The target is a SUI1 domain-containing protein from Bacteroidales, and the sequence used here may be one domain of it.

Target sequence: MADWKKRLGVLYSTNPDFDYERTDSSQSIETLPEERQELRISISRRHRAGKEVSLITGFVGSEGSLEELGKLLKQRCGVGGAVKQGEIIIQGDQRDKLLEILLSLGYKRTRKA

The site centres on a glycine-rich loop running into a strand, target residues Gly78 to Lys84, with Ile89 and Gln91 alongside. Around it lie a basic target loop from Arg46 to Lys51, a helix bearing Lys74 and Gln75, and a helical stretch near the target's N-terminus. The binder is a helical minibinder of 93 residues that meets the site mainly through helices 2 and 3.

Starting binder sequence: SEEEVEAAVEELKELLEELQAKAEEFFEMIENGAPLEDVEEKVDEIGKINDRMLEIYEALFKMLGMPNEEAENIVDTATKIAYDVYMAEEAYQ

The predicted pose of the binder on its target:
């Protein structure tokens, strides 16, 4: 019997024996509860009108949790945005709206920087 | 309507291609030490494209009452590009 069928099943299947992979790359930090996050809202560029982006920094948690928060904030603001290098980027000066949203979601320690 | 959504997404795709091309020109200008005035003009061109994309996205969002996934992905890509350009322009000065 060719062993490749068994190995192929291991490679793409939900094999429980490969949970070691999650210790290497994606699960180094557990996401803090909202009330313990110390989020800071700042604006990245101010020298010319119409070029501002709002930045949310200080998130402690998995990249997936940060992406979920970023998606929520973009949708609540109705504008474009992205998650990059541990930060959430929201186009425009949305700092007041972002603060209101984050406080309502339980991020009590959020402050404008 | 579905036709309006499809048209908006198509325009966003075309604008993203233009934005990417302009951003490539911008970074080449930075590498070559172009005059600040020329760099600022290129960034203004990029900003106008980005502003148009946001305008389309906001109109689409208001029409649907929820984000269109394809349009959102396009505008997210545009956000990353614009952010990199703006940061690089500030550092160039």
């Amino acid at each position: 019997m060719a062993d490749w069928k068994k190995r192929l099943g291991v490679l793409y299947s939900t094999n429980p024996d490969f949970d070691y992979e999650r210790t290497d790359s994606s699960q180094s930090i557990e996401t803090l509860p909202e009330e313990r996050q110390e989020l800071r809202i700042s604006i990245s560029r101010r020298h010319r009108a119409g070029k501002e982006v709002s930045l949310i920094t200080g998130f402690v948690g998995s990249e997936g949790s940060l992406e979920e928060l970023g998606k929520l904030l973009k949708q609540r603001c109705g504008v474009g945005g992205a998650v990059k290098q541990g930060e959430i980027i929201i186009q425009g000066d949305q700092r007041d709206k972002l603060l209101e949203i984050l406080l309502s979601l339980g991020y009590k320690r959020t402050r404008k920087a | 309507s579905e036709e309006e959504v499809e048209a908006a997404v198509e325009e966003l795709k075309e604008l993203l291609e233009e934005l990417q091309a302009k951003a490539e020109e911008f970074f080449e200008m930075i590498e070559n030490g172009a005059p600040l005035e020329d760099v600022e003009e290129k960034v203004d061109e990029i900003g106008k494209i980005n502003d148009r994309m946001l305008e389309i996205y906001e109109a689409l969002f208001k029409m649907l009452g929820m984000p269109n996934e394809e349009a959102e992905n396009i505008v997210d890509t545009a956000t990353k590009i614009a952010y990199d350009v703006y940061m690089a322009e500030e550092a160039y000065q």

All structures and changes in binding described here are computed, and none is measured. Each variant is made from, and compared with, the best design so far, called the template. Residues belong to the binder unless marked as the target's.

What Leu54 to Gln does to predicted binding is strengthen it greatly. This helix 2 position rests against target Gln91 with either side chain. The pose shifts, bringing Glu58 onto target Val79 and breaking the salt bridge between Asp76 and target Lys74. A polar amide may suit a glutamine neighbour better than leucine does, although no new hydrogen bond appears at this position. Gln54 joins the template.

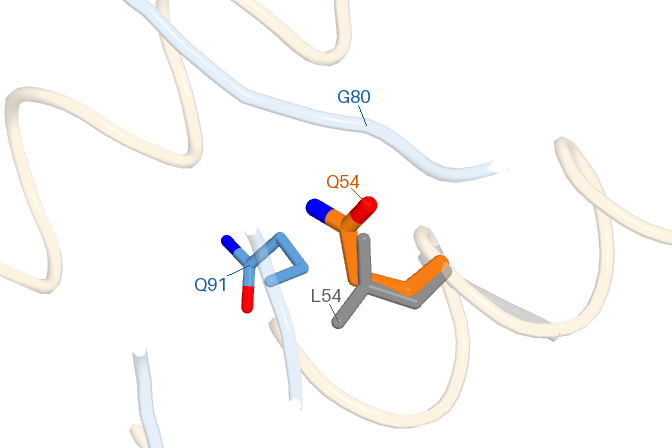
Leu54 to Gln near target Gly80 and Gln91, with the old binder laid onto the new pose, the old side chain gray, the new one orange and target residues blue. Here and below, any dashes link polar atoms that lie close in one sampled model; some don't hold up in repeat predictions, and the text doesn't count them.

Val75 to Pro — predicted call: far worse. Val75, in helix 3, only grazes target Gly80 and Gly81, and proline grazes just the latter. In the shifted pose, Asp76 regains target Lys74 but leaves target Ala82, and Pro67 comes away from target Gln75. Proline cannot donate a backbone hydrogen bond, so a distorted helix is the likely cause. The template keeps valine.

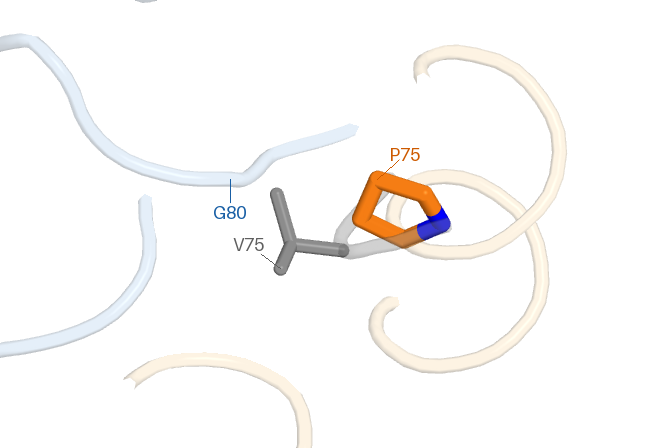
Val75 to Pro beside target Gly80.

Modelled binding after Glu58 to Ile is about the same. Both side chains lie against target Val79 from helix 2. Pairing a valine with a hydrophobic partner looks attractive on paper, but it brings no clear advantage here, and Glu58 stays.

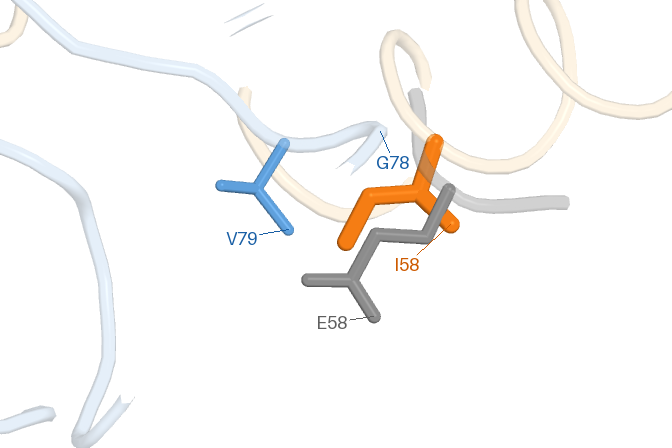
Glu58 to Ile beside target Gly78 and Val79.

Put simply, Glu89 to Leu is predicted to make the binder hold the target more tightly. Glu89, in helix 3, forms salt bridges with target Arg46 and Arg48. Leucine gives these up and settles against target His47, while the pose shifts and Ile81 meets target Tyr12. Salt bridges pay a cost in shedding water, so the new packing may be worth more than the lost charge pairs. Leu89 is carried forward.

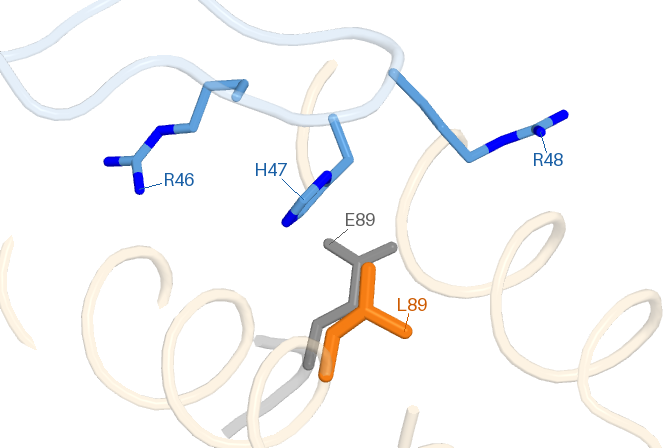
Glu89 to Leu with target Arg46, His47 and Arg48.

Ile81 to Arg probably impairs binding, by the prediction. Isoleucine on helix 3 lies against target Tyr12, whereas arginine finds no lasting partner. Contacts with the target's N-terminal stretch rearrange: Phe27 leaves target Trp4 and Leu8, Ile30 reaches target Trp4, and Glu31 pairs with target Lys5. A long, charged side chain seems a poor match for this hydrophobic patch, and the mutation is dropped.

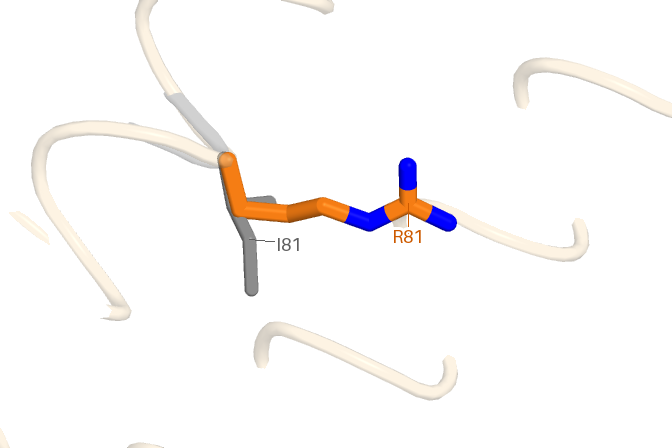
Ile81 to Arg, with the old binder laid onto the new pose and no target residue near enough to draw.

What Asp76 to Ala does to computed binding is weaken it sharply. Asp76, in helix 3, sits against target Ala82. The alanine variant cannot be placed reliably on the target, so there are no new contacts to interpret. A methyl group may lack the reach or charge needed near target Lys74. The template is unchanged.

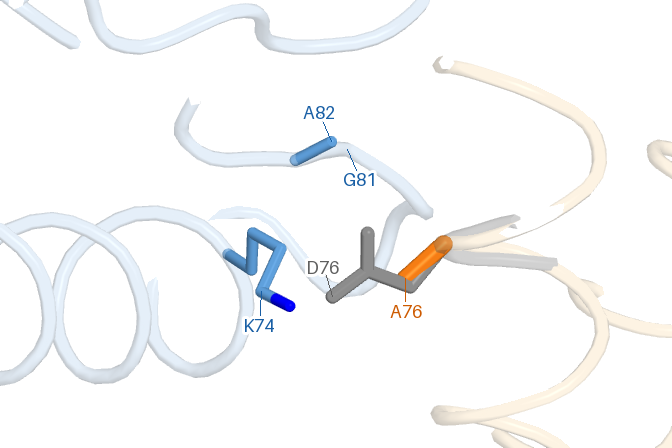
Asp76 to Ala laid onto the template's pose, with target Lys74, Gly81 and Ala82.

Glu58 to Gln — predicted call: far worse. Glutamine still touches target Val79. Elsewhere, Asp76 loses target Ala82, while Tyr83 gains target Arg46 and Asp84 gains target Tyr12. Loss of charge alone cannot be the reason, since neutral isoleucine is tolerated here, and the contacts do not readily explain so large a drop. Glu58 is retained.

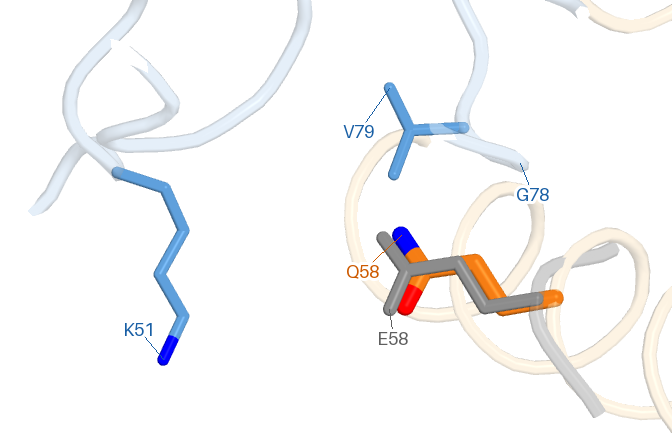
Glu58 to Gln with target Lys51, Gly78 and Val79.

Expected binding after Pro67 to Ser is essentially unchanged. Proline, in the loop between helices 2 and 3, leans on target Gln75, which serine only brushes in a shifted pose. That contact appears to contribute little by itself. The template keeps proline.

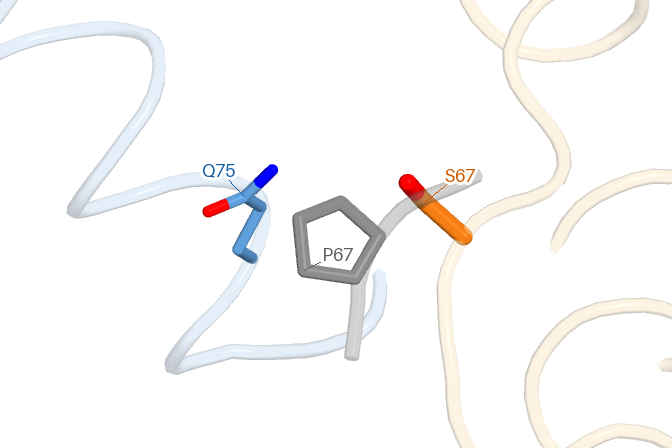
Pro67 to Ser beside target Gln75.

Put simply, Ala23 to Leu leaves the binder's predicted grip much as before. Alanine in helix 1 has no consistent target contact, while leucine reaches target Leu8 and Tyr12. Asp51 and the Gly47 backbone also gain hydrogen bonds to target His47, and Glu55 meets target Lys51. Extra contacts do not necessarily make a better design, and this mutation is not kept.

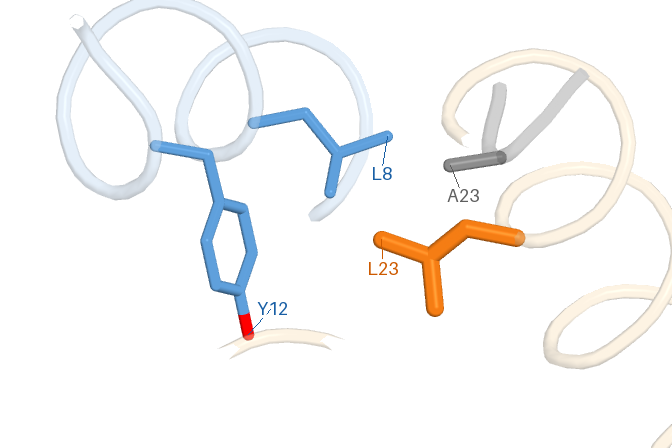
Ala23 to Leu with target Leu8 and Tyr12.

Asp84 to Tyr is expected to impair binding severely. Asp84, in helix 3, forms a salt bridge with target Lys84. Tyrosine touches and hydrogen-bonds to that lysine and reaches target Leu8, but the charge pair is gone. Asp76 also loses target Ala82, and Ile81 loses target Tyr12, suggesting that the ring makes its contacts at its neighbours' expense. Aspartate stays.

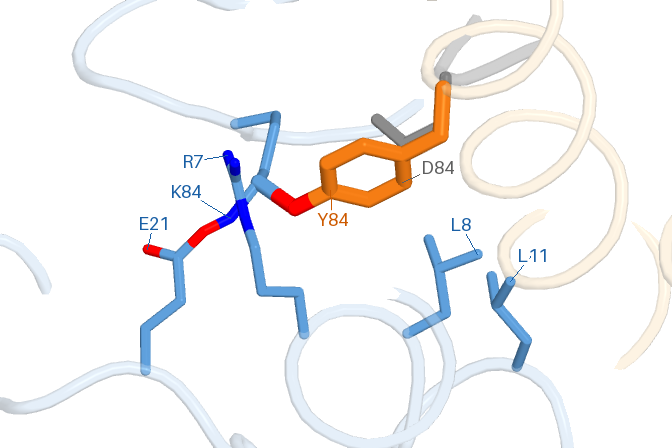
Asp84 to Tyr with target Arg7, Leu8, Leu11, Glu21 and Lys84.

What Phe27 to Tyr does to predicted binding is leave it about as it is. Phenylalanine in helix 1 rests on target Trp4 and Leu8, while tyrosine holds no stable contact. Together with the result at position 23, this suggests that helix 1 packing is peripheral. The template keeps Phe27.

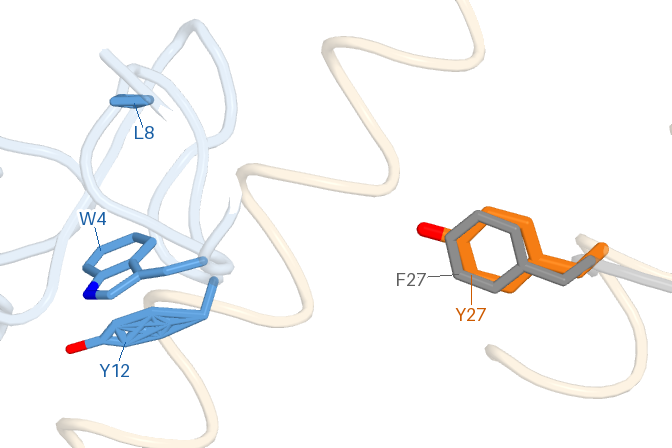
Phe27 to Tyr with target Trp4, Leu8 and Tyr12.

Asp84 to Glu — computed call: worse. The longer acid keeps the salt bridge to target Lys84, adds one to target Arg7 and touches target Leu8. Meanwhile, Ile81 moves from target Tyr12 to target Leu8, which Phe27 leaves. With the charge preserved, the extra length may be unsettling the nearby packing. The variant is set aside.

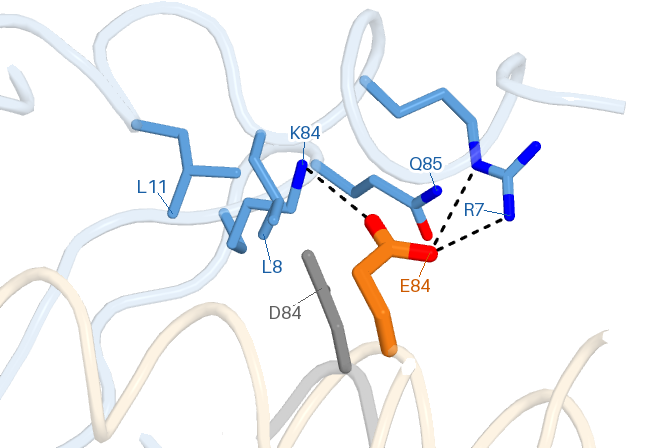
Asp84 to Glu with target Arg7, Leu8, Leu11, Lys84 and Gln85.

Predicted binding after Asp51 to Asn is far weaker. Asp51, in helix 2, fits against target Gly50 and Lys51 and hydrogen-bonds to that lysine's backbone. With asparagine, no trustworthy pose emerges. The two side chains are nearly the same size, which points to a need for the carboxylate at this basic loop. Asp51 remains.

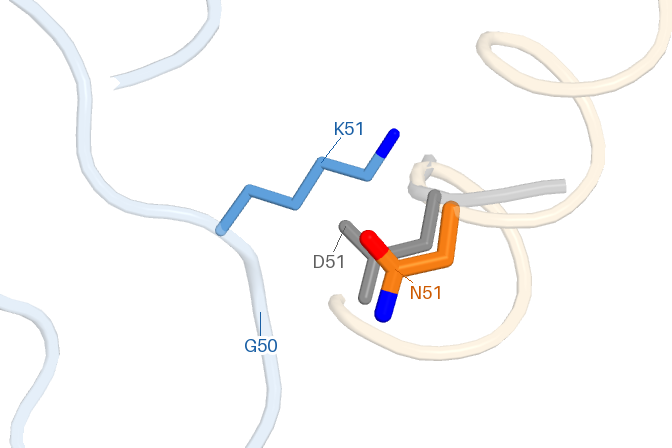
Asp51 to Asn laid onto the template's pose, with target Gly50 and Lys51.

Put simply, Asp84 to Ala makes the modelled binder stick less tightly. Alanine touches target Leu8 but cannot pair with target Lys84, and Ile81 trades target Tyr12 for target Trp4. Tyrosine, glutamate and alanine all cost Ile81 that same contact, so aspartate may be favored for supplying charge while leaving the neighbouring packing intact. It stays in the template.

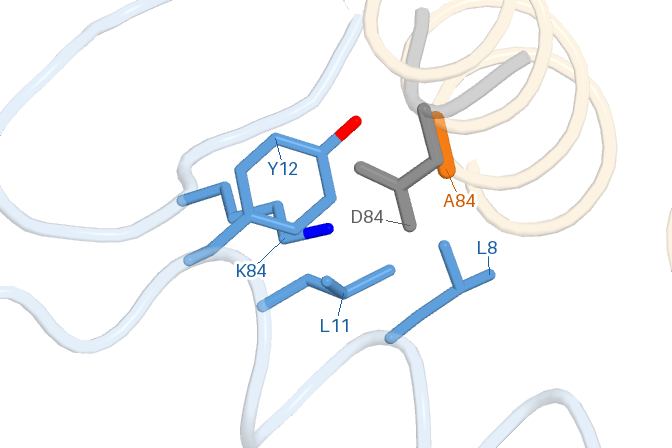
Asp84 to Ala with target Leu8, Leu11, Tyr12 and Lys84.

Asp51 to Glu is predicted to impair binding heavily. Where aspartate bonds to the backbone of target Lys51, the glutamate variant yields no dependable placement. Charge alone therefore seems insufficient, and an extra methylene may carry the carboxylate past its partner. The mutation is discarded.

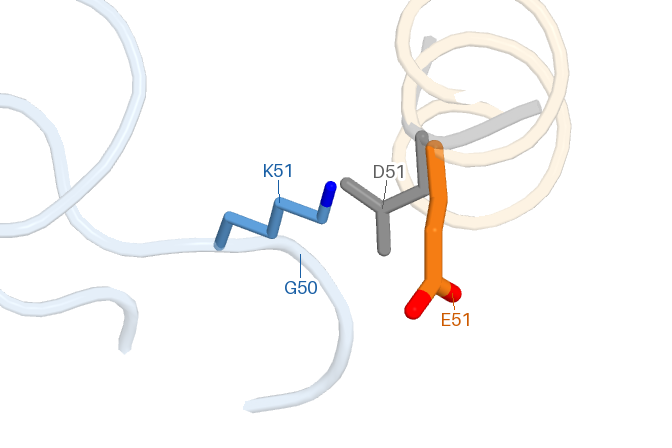
Asp51 to Glu laid onto the template's pose, with target Gly50 and Lys51.

What Asn50 to Asp does to computed binding is leave it roughly level. Either residue on helix 2 makes only glancing contact with target Gln91. That may be why exchanging amide and acid matters so much less here than at position 51. Asn50 is kept.

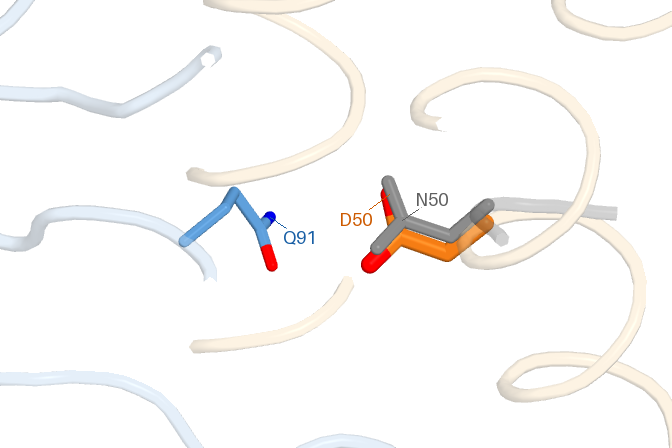
Asn50 to Asp beside target Gln91.

Asp76 to Glu — predicted call: better. Glutamate preserves the contact with target Ala82 and adds a salt bridge to target Lys74, despite approaching the like charge of target Glu67. Its length seems to let it serve both partners, where aspartate in the template reaches only the alanine. Elsewhere, Asp51 gains a hydrogen bond to target His47, Glu55 meets target Lys51, and Glu24 leaves target Trp4. Glu76 enters the template.

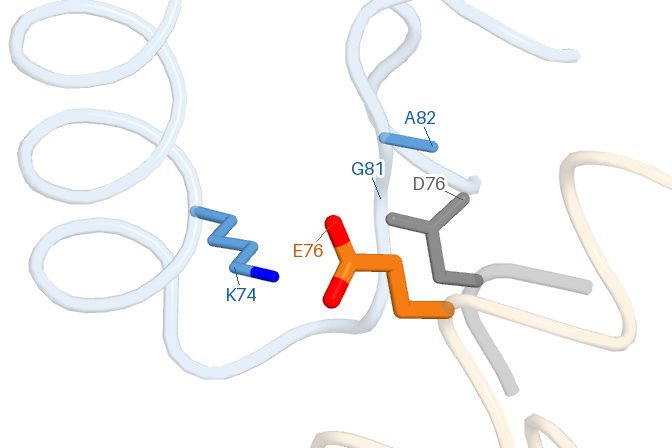
Asp76 to Glu with target Lys74, Gly81 and Ala82.

Modelled binding after Asp51 to Glu, now on the Glu76 template, is far weaker. Aspartate here hydrogen-bonds to both target His47 and the backbone of target Lys51, and the glutamate variant again has no reliable pose. The repeat supports the inference that this loop needs the shorter acid, which is retained.

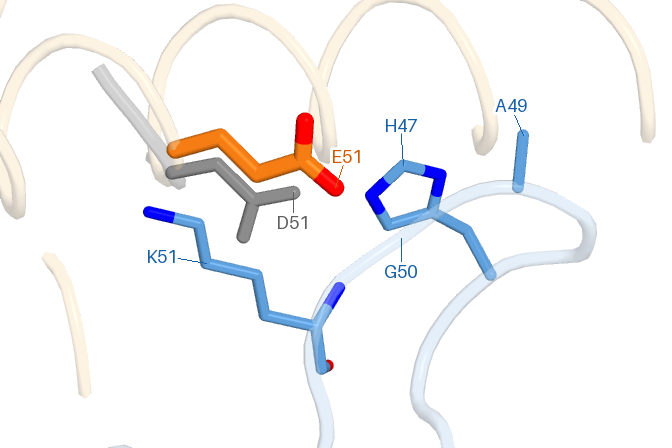
Asp51 to Glu laid onto the template's pose, with target His47, Ala49, Gly50 and Lys51.

Put simply, Thr79 to Asp is expected to loosen the binder's hold. Threonine in helix 3 nestles against target Gly81, Ala82 and Ile89 and hydrogen-bonds to target Gln91. Aspartate keeps that bond and adds one to the backbone of target Gly81, but loses target Ala82 and Ile89. Gln54 gains a hydrogen bond to the backbone of target Gly80, while Glu72 loses its salt bridge to target Lys74. The new bonds probably do not repay the lost packing and the cost of holding a charge against the strand. Thr79 stays.

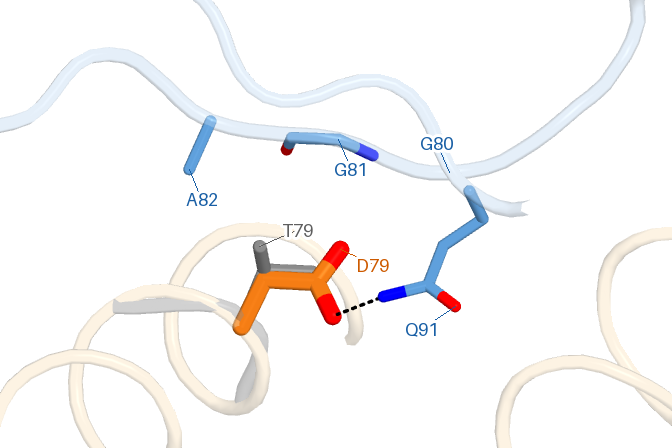
Thr79 to Asp with target Gly80, Gly81, Ala82 and Gln91, the old binder laid onto the new pose.

The best design of the series carries Leu54 to Gln, Glu89 to Leu and Asp76 to Glu. Its predicted binding is far better than that of the start, and its interface is modelled with confidence.

Final binder sequence: SEEEVEAAVEELKELLEELQAKAEEFFEMIENGAPLEDVEEKVDEIGKINDRMQEIYEALFKMLGMPNEEAENIVETATKIAYDVYMALEAYQ

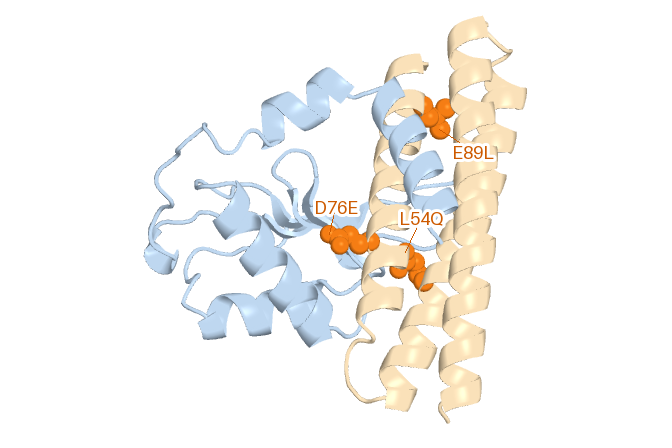
The whole final complex, with the target pale blue, the binder pale orange and the side chains that differ from the start as orange spheres.

The predictions favor a binder that lays helices 2 and 3 across the target's glycine-rich stretch. Tyr57, Glu58 and Phe61 cover target Gly78 to Gly80, while Thr79 and Tyr83 sit on the strands. Position 79 does better with threonine than aspartate, and position 54, facing target Gln91, does much better with glutamine than leucine. Hydrophobic isoleucine is preferred to arginine at 81, where it ends up against target Leu8 and Leu11. Leucine is preferred to glutamate at 89, although it is not among the final interface contacts.

Around this centre, the predictions favor acids matched in length to their partners: aspartate at 51 for target His47 and the Lys51 backbone, aspartate at 84 for target Lys84, and glutamate at 76 for target Lys74. Glu40, Asp44, Glu55 and Glu72 supply further salt bridges whose worth is untested. The mutations tried at 23, 27, 50 and 67 make little difference. The models argue against proline at 75 within helix 3, alanine at 76, glutamine at 58 and even conservative replacements of Asp51 or Asp84, and they give no reason to prefer a variant merely because it adds contacts.